The target was a HIT domain-containing protein from the archaeal group Nitrososphaerota, a member of the histidine triad family of nucleotide-binding proteins.

Target sequence: MQGCVFCDIVGGRRDAYILYEDDTHMAFLDRYPVVPGHALIIPKAHHSTIVEMGPERAGRLFALVPLLAPAILHATGTVAFNVGQNNGEAAKQVVPHVHVHIIPRRPKDRINWNARAIPDAERFGEMVKTVREYLARQPAT

The starting design was a 77-residue minibinder: GEEDEEDEIDGEFISSYELEVLIKRMAKDYKKEKGIDVKTVTPDDPDFEKKFKEIEKFFKKIFKDSKVVMEELKKMI

Modelled complex:
Amino acid sequence: MQGCVFCDIVGGRRDAYILYEDDTHMAFLDRYPVVPGHALIIPKAHHSTIVEMGPERAGRLFALVPLLAPAILHATGTVAFNVGQNNGEAAKQVVPHVHVHIIPRRPKDRINWNARAIPDAERFGEMVKTVREYLARQPAT
Amino acid sequence: GEEDEEDEIDGEFISSYELEVLIKRMAKDYKKEKGIDVKTVTPDDPDFEKKFKEIEKFFKKIFKDSKVVMEELKKMI
């Protein structure tokens, strides 16, 4: 889809720290994370909402959460996480391309969506490597 | 916001990629409302401090005290 930042990432026109990719989905780090390991999972196909995707496609998308979350938790030394996804402008969806957040959590931490981290390329690179190595040890999905 | 005494994650879920889109939209809104392209406000402007503070105040209506928003705004200038 022209003018979609997530389609640009899928098409290689926009750089990202890619954690996982298959024929139908991609996962990458949020560029200005709220916590270390904050990641996004997207369908490669441009669907505006999970309703538009339908049950089967949405099910396949969300099935990646239990695959990817353990790798991200391993890379961040955490054991808990949130999953979130917005559908429609009134629900604060800014880009109408489905994206699922994985956000690692620590005891008594605070999430401030207005106080995001400035990227550290070395830390991002090490996190990508660690996540990919973890996933390479897992059975295929 | 005004009930921000607790950690909140749900209802926000705005990716940084979406934040970039919002910053660009706000820069367009600023130009439409104030007649100033933020890209033209440079440190050698004799009124730079005043103009930058007004731009910052405008952006903080949506983004509050966000270091990332200020970094992206500085890249535009």

The site on the target included a hydrophobic patch formed by Val5, Phe6, Ile9, Phe28 and Leu40. Around it lay loops carrying Asp30 to Tyr32, Lys92 to His99, and Trp113 to Ile118. The binder met this surface with its first helix, the loop leading into it, and part of its third helix.

Every structure and outcome here was computed, with nothing measured at the bench. Each round made substitutions in the current lead, the best design up to that point.

## Round 1: S15W

Binder Ser15, just ahead of the first helix, rested against target Leu40. In silico, S15W was expected to lower affinity sharply. The variant could not be placed on the target with confidence, perhaps because tryptophan was too bulky for the space serine had occupied. The starting design remained the current lead.

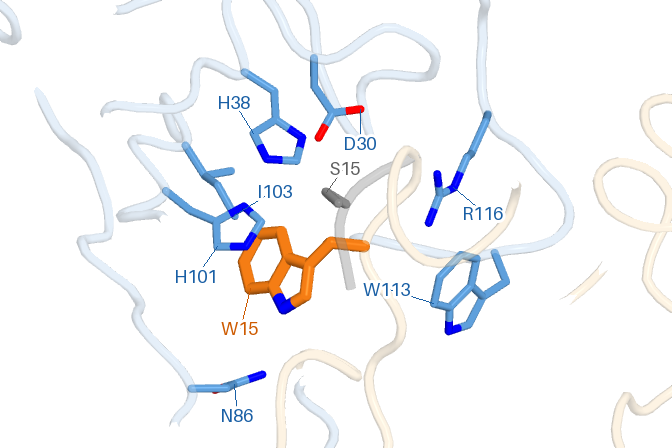
S15W near target Asp30, His101 and Trp113, with the old side chain in gray, the new one in orange and target residues in blue. Dashes in these pictures mark polar contacts in a single prediction; the text follows the consensus of the predictions, so the two can differ.

## Round 2: E12Y/I14E

In the same binder loop, Glu12 formed a salt bridge with target Lys92 and touched Trp113. Binder Ile14 lay against target Lys92 and made a backbone hydrogen bond to Arg116. E12Y/I14E was predicted to disfavor complex formation and was dropped.

Tyr12 leaned on Lys92 without pairing with its charge, while Glu14 gained a salt bridge to Arg116 and contact with Trp113. Between them, binder Phe13 lost its backbone bond to target His101. The new ion pair apparently did not offset the losses, though neither substitution could be blamed alone.

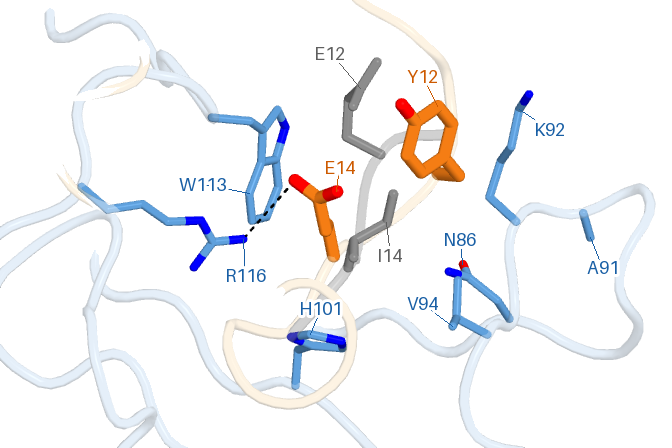
E12Y/I14E with target Lys92, His101, Trp113 and Arg116.

## Round 3: E18Y

Glu18, in the binder's first helix, nestled against target Val94, Val95 and His99, hydrogen bonding to the valine backbones and to the histidine. Predicted binding under E18Y was severely impaired. No reliable bound structure emerged, suggesting that a large ring could not stand in for the carboxylate.

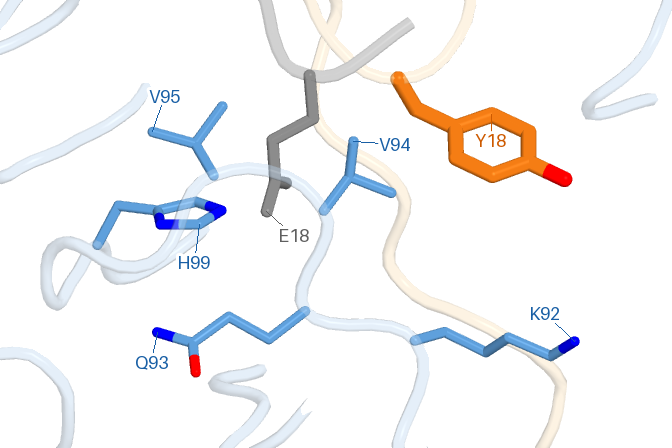
E18Y with target Val94, Val95 and His99.

## Round 4: E12F/E18S

This pair replaced binder Glu12, the partner of target Lys92 and Trp113, and binder Glu18, which held the target's Val94 loop. In silico, E12F/E18S lowered affinity greatly, and the binder's placement became uncertain. Serine was probably too short to reach glutamate's partners, although the phenylalanine may also have contributed.

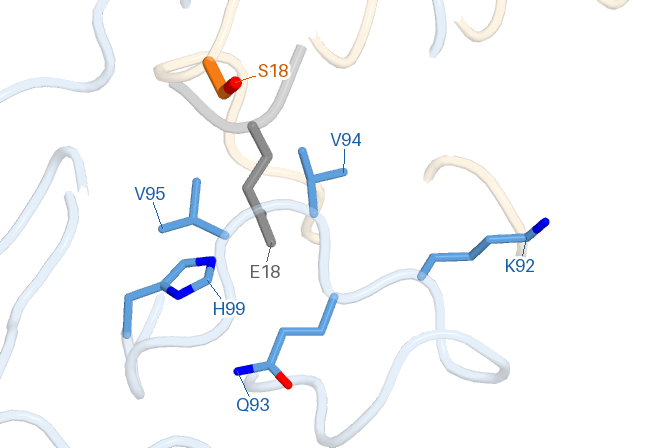
The E18S substitution with target Val94, Val95 and His99.

## Round 5: E18L

Leucine took the place of binder Glu18 beside target Val94, Val95 and His99. The prediction was that E18L strongly disfavored complex formation. There was no dependable complex to inspect, but leucine's side chain cannot hydrogen bond, so hydrophobic contact alone seemed insufficient here.

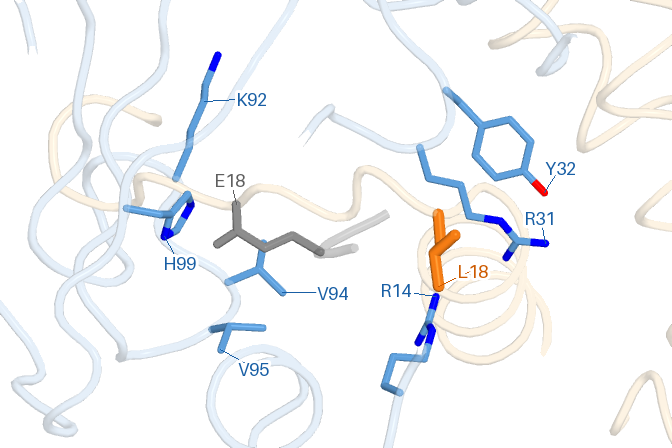
The E18L variant laid onto the earlier design's pose, with target Val94, Val95 and His99.

## Round 6: E18Q

Here an amide replaced the carboxylate that binder Glu18 presented to target Val94, Val95 and His99. Modelled binding under E18Q was impaired, and the current lead stood.

Gln18 kept the packing and the bonds to the valine backbones, but lost the hydrogen bond to His99. Nearby, binder Ser15 and Tyr17 picked up contacts with target Asp30. Because glutamine is so close to glutamate in shape, the result pointed to a role for the charge or the histidine bond.

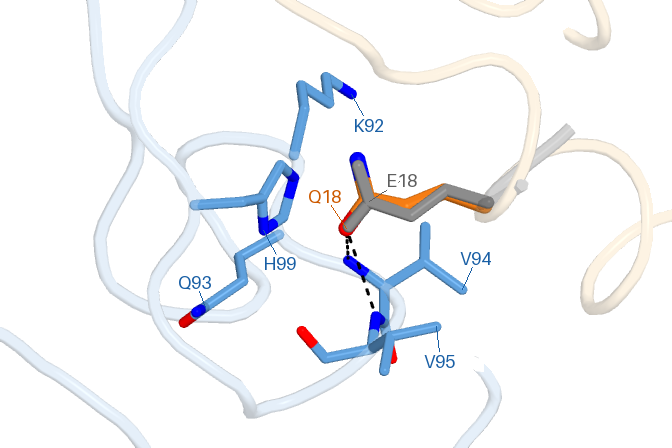
E18Q with target Val94, Val95 and His99.

## Round 7: E12G

This substitution removed the side chain of binder Glu12, which paired with target Lys92 and touched Trp113. In silico, E12G was not expected to alter affinity appreciably, and it was not kept. Gly12 only grazed the target, so the salt bridge appeared dispensable, as ion pairs that compete with water often are.

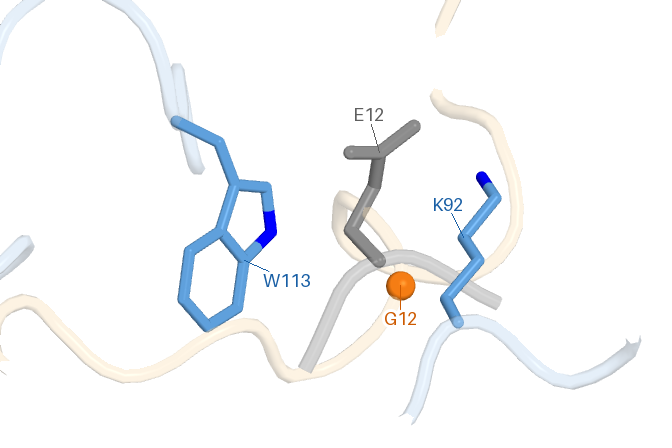
E12G with target Lys92 and Trp113.

## Round 8: S15L/Y17M

Binder Ser15 touched target Leu40. Binder Tyr17 covered the target's hydrophobic patch, contacted Arg14 and Arg31, and hydrogen bonded to the Leu29 backbone. S15L/Y17M was computed to disfavor complex formation heavily, leaving no trustworthy binding geometry. Crowding at position 15, loss of the tyrosine's ring and hydroxyl, or both could have been responsible.

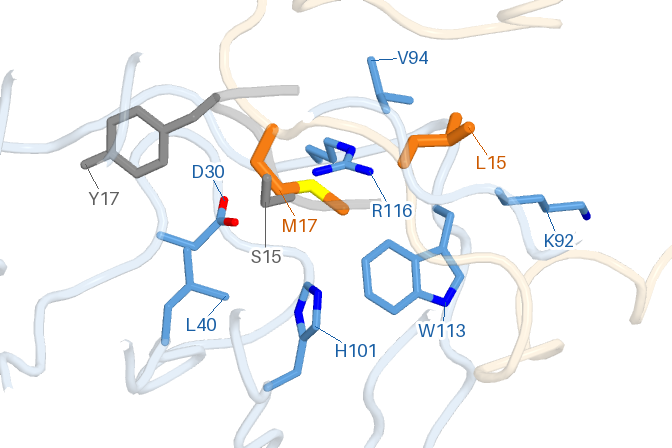
The S15L/Y17M variant laid onto the earlier design's pose, with target Asp30, Leu40 and His101.

## Round 9: F13N/E18L

Binder Phe13 sat against target Val83, Gly84, His101, Ile103 and Trp113, with backbone bonds to Asn86 and His101. Binder Glu18 held the target's Val94 loop. Predicted binding under F13N/E18L was badly impaired, and no convincing complex formed. E18L had done the same alone, so this said little about Asn13.

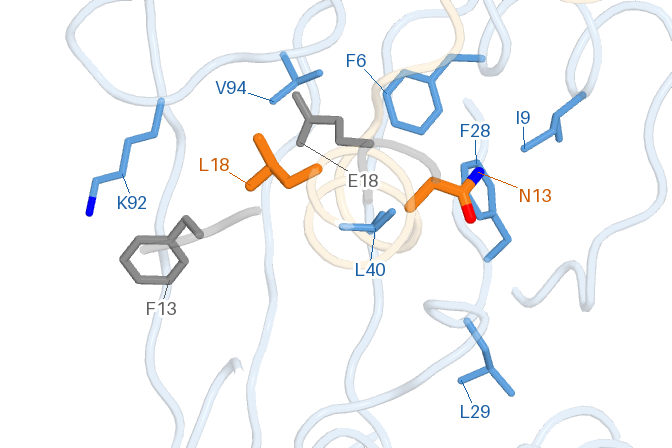
The F13N/E18L variant laid onto the earlier design's pose, with target Phe6, Phe28, Leu40 and Val94.

## Round 10: L19Y/F63Q

Leu19, in the binder's first helix, lay against target Arg116, while binder Phe63, in a later loop, brushed target Asn114. In silico, L19Y/F63Q left affinity about the same and was not adopted.

Tyr19 kept the Arg116 contact and hydrogen bonded to target Asn114 and the Trp113 backbone. Binder Lys64 gained a bond to the Asn114 backbone as binder Ser66 lost its own. The added polar contacts may have done little more than replace bonds to water.

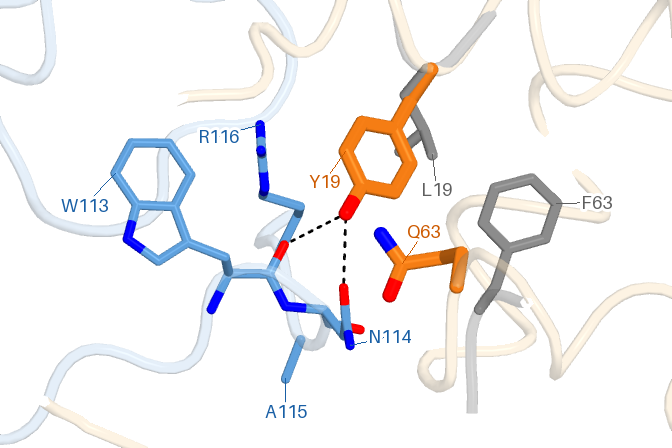
L19Y/F63Q with target Trp113, Asn114, Ala115 and Arg116.

## Round 11: E18M

Flexible methionine replaced binder Glu18 next to target Val94, Val95 and His99. E18M was predicted to disfavor complex formation strongly, with no well-defined bound position. Together with the earlier variants, this suggested that the position needed polar atoms as well as reach.

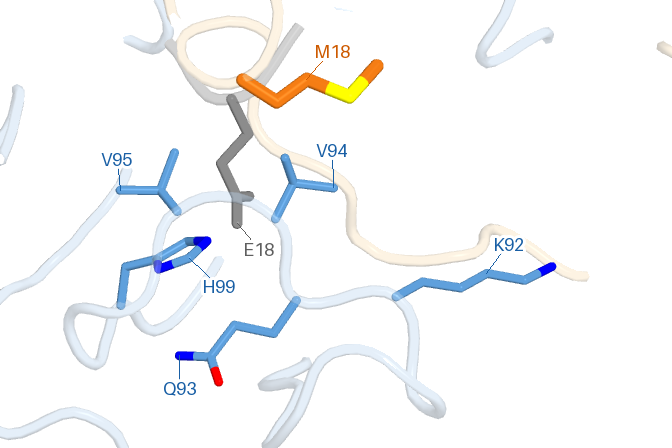
E18M with target Val94, Val95 and His99.

## Round 12: S16K/D65H

Ser16, at the start of the binder's first helix, hydrogen bonded to target Asp30 and the backbones of Arg31 and Tyr32. Binder loop residue Asp65 only skimmed target Asn114. Computed binding under S16K/D65H was impaired, and the pair was discarded.

Lys16 retained its backbone bond to Asp30 and its packing, but lost serine's other hydrogen bonds. His65 made no consistent contact. Losing the small hydroxyl was a plausible cause, though the substitutions were not tested separately.

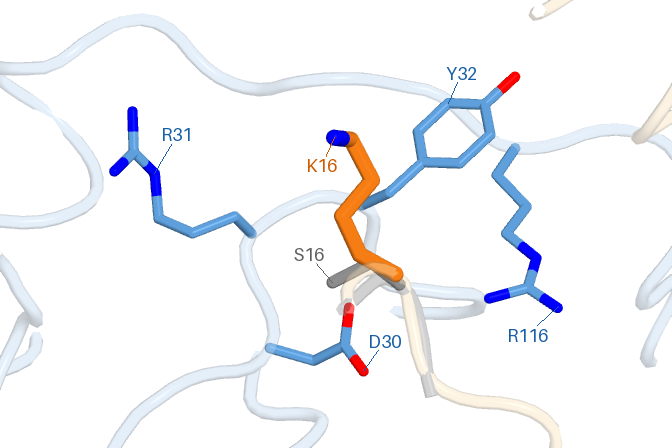
The S16K substitution with target Asp30, Arg31 and Tyr32.

## Round 13: V21Y/V68I

Val21, in the binder's first helix, touched target Val94, and Val68, in its third, touched target Tyr32 and Arg116. In silico, V21Y/V68I made little difference to affinity, so the current lead stayed. Tyr21 still met Val94, while Ile68 shifted to target Ile118. The extra bulk seemed to rearrange contacts without improving the fit.

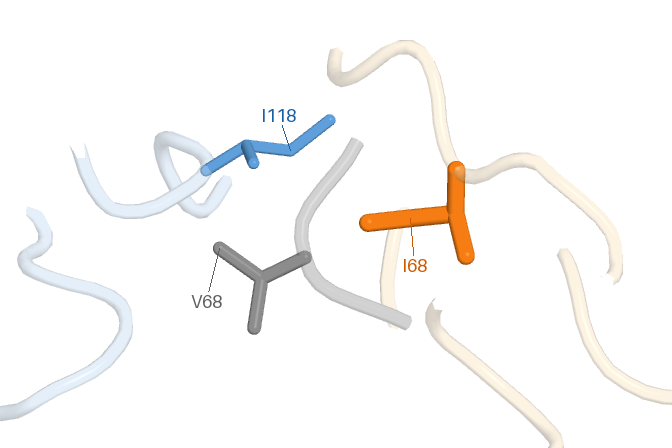
The V68I substitution with target Ile118, with the old binder laid onto the new pose.

## Round 14: F13Y

This added a hydroxyl to binder Phe13, which lay among target Val83, Gly84, His101, Ile103 and Trp113. F13Y was predicted to leave complex formation essentially unaffected and was not kept. Tyr13 made the same contacts, so the hydroxyl appeared to fit without finding a partner.

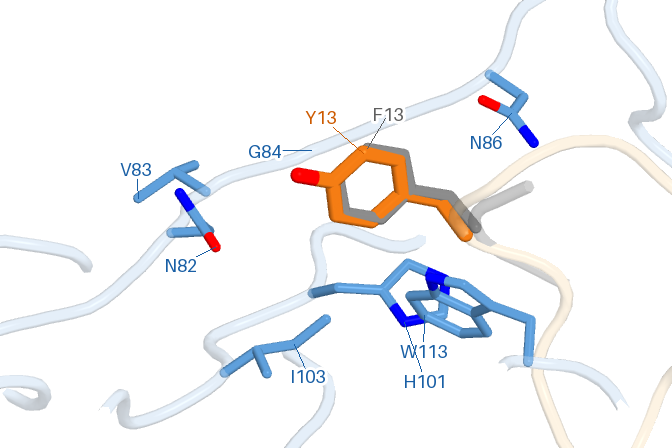
F13Y with target Val83, His101, Ile103 and Trp113.

## Round 15: F13G

Glycine removed the ring of binder Phe13 from that same target surface, where its backbone bonded to Asn86 and His101. Predicted binding under F13G was improved, and the variant became the current lead.

Gly13 kept only the backbone bond to Asn86, but its neighbors made new backbone bonds: binder Asp10 to target Lys92, and binder Gly11 to target Asn114 and Arg116. Glycine's flexibility may have let the loop settle more favorably. A well-packed side chain can be expendable when its removal benefits the surrounding backbone.

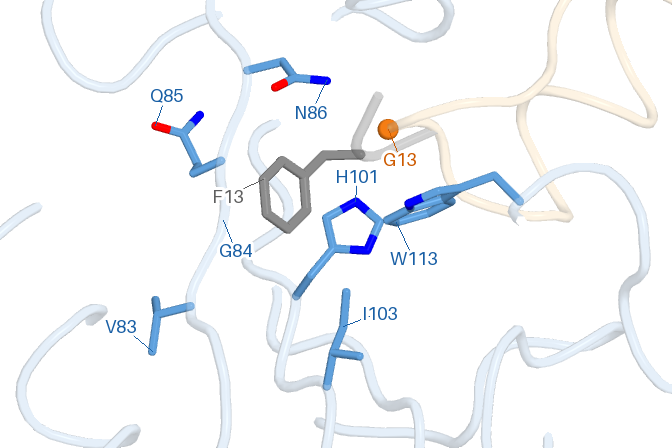
F13G with target Val83, Asn86, His101 and Trp113.

## Round 16: G11E/D65N

In the new lead, binder Gly11 made backbone bonds to target Asn114 and Arg116. Binder Asp65 now lay against Asn114 and bonded to the Arg116 backbone. In silico, G11E/D65N was expected to raise affinity, and both substitutions joined F13G in the current lead.

Asn65 hydrogen bonded to the backbones of target Trp113, Ala115 and Arg116. Glu11 kept only the Arg116 bond, and binder Asp10 gained a salt bridge to target Lys92, while binder Lys67 and Val68 lost contacts with Arg116. An amide can both donate and accept hydrogen bonds, which may suit exposed backbone, but neither substitution was isolated.

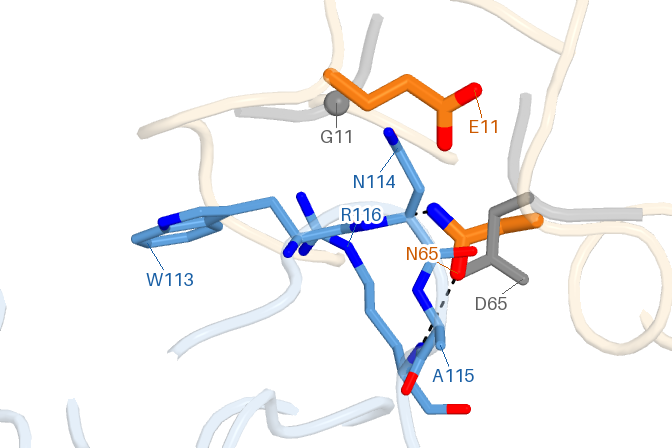
G11E/D65N with target Trp113, Asn114, Ala115 and Arg116.

## Round 17: E11V/Y17N

Binder Glu11 held target Arg116 through its backbone, and binder Tyr17 spanned the target's hydrophobic patch. E11V/Y17N was computed to disfavor complex formation strongly and was rejected.

Val11 kept its backbone bond and added contacts with target Trp113 and Asn114. Asn17 reached only target Phe6, and binder Asn65 lost its bonds to the target backbone. Uncovering the patch was a likely cause, though Val11 may have shared the blame.

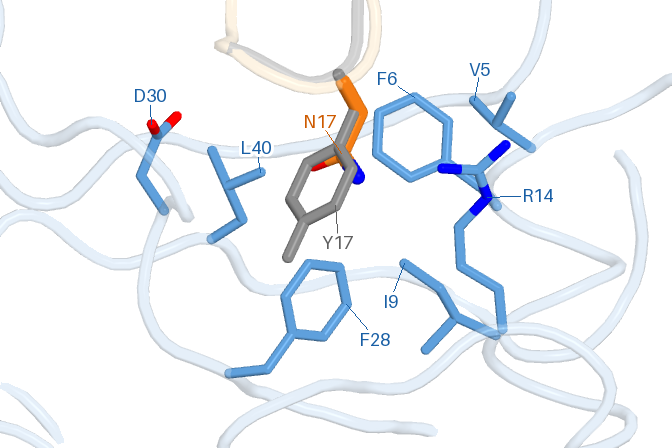
The Y17N substitution with target Val5, Phe6, Ile9, Phe28 and Leu40.

## Round 18: K67P

Lys67, early in the binder's third helix, made only glancing contact with target Ile118. Modelled binding under K67P was impaired, so lysine stayed.

Pro67 settled against Ile118, binder Glu71 moved from there to target Tyr32, and binder Glu11 gained a salt bridge to target Arg116. These contacts did not explain the decline, though proline may have constrained the backbone unfavorably.

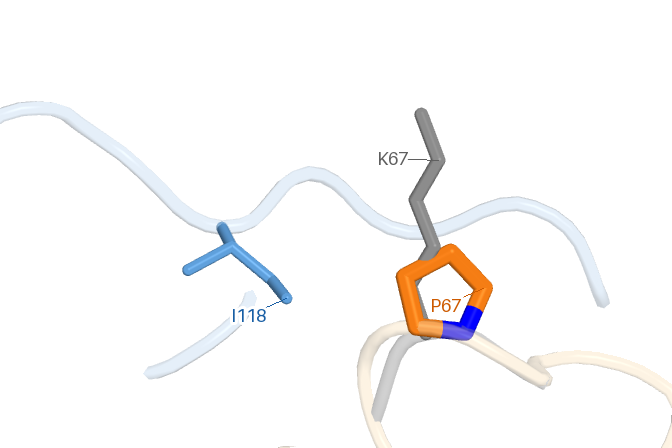
K67P with target Ile118.

## Round 19: I14M/E72M

Binder Ile14 touched target Lys92 and made a backbone bond to Arg116. Glu72, in the binder's third helix, lay against target Tyr32 and hydrogen bonded to it. In silico, I14M/E72M lowered affinity and was not carried forward.

Met14 kept isoleucine's contacts and added target Val94, while Met72 touched Tyr32 without the hydrogen bond. That loss, or the cost of ordering a flexible methionine at position 14, may have outweighed the added packing.

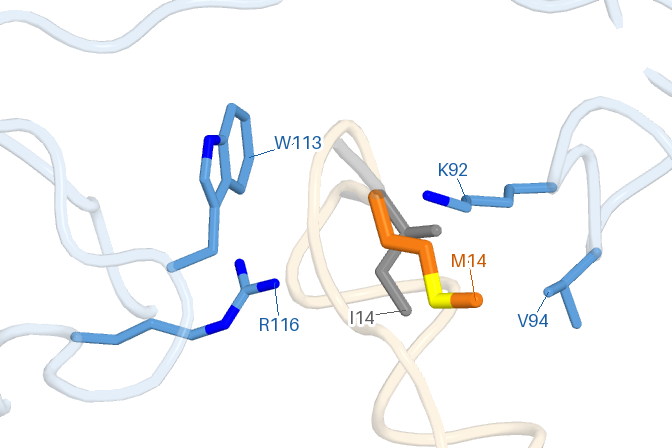
The I14M substitution with target Lys92, Val94 and Arg116.

## What the predictions favored

The best design carried G11E/F13G/D65N. It had a confidently modelled interface and was predicted to bind far better than the start.

Final sequence: GEEDEEDEIDEEGISSYELEVLIKRMAKDYKKEKGIDVKTVTPDDPDFEKKFKEIEKFFKKIFKNSKVVMEELKKMI

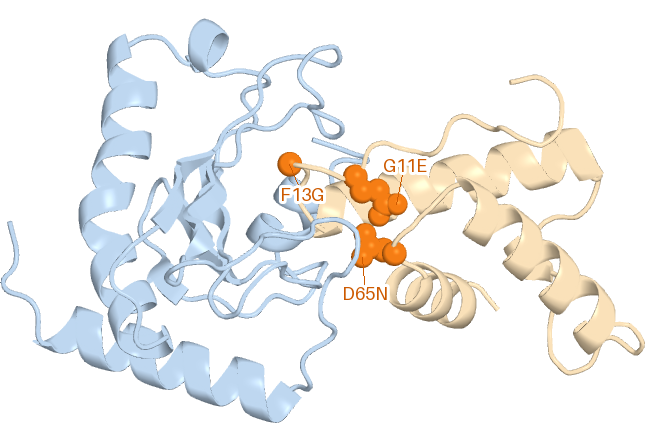
The final complex, with the target in pale blue, the binder in pale orange and the side chains changed by G11E/F13G/D65N as orange spheres.

The predictions favored an interface built on binder positions 15 to 18. The clearest preference was for glutamate at 18, bonding to target His99 and the Val94 and Val95 backbones, where even glutamine fell short. Small serine suited position 15. Paired substitutions also supported, less directly, serine at 16 beside target Asp30 and tyrosine at 17 across the hydrophobic patch.

Around that core, the predictions favored backbone hydrogen bonding, with glycine at binder position 13 and the combination of Glu11 and Asn65 along the target's Trp113 to Arg116 stretch. Binder Ile14 and Glu72 seemed worth keeping, while the side chain at 12 was dispensable and the changes at 19, 21, 63 and 68 brought no clear gain. The things to avoid, by these predictions, were bulk at 15, proline at 67, any of the tested replacements for Glu18, and probably the loss of the hydroxyl at 16 or the aromatic ring at 17.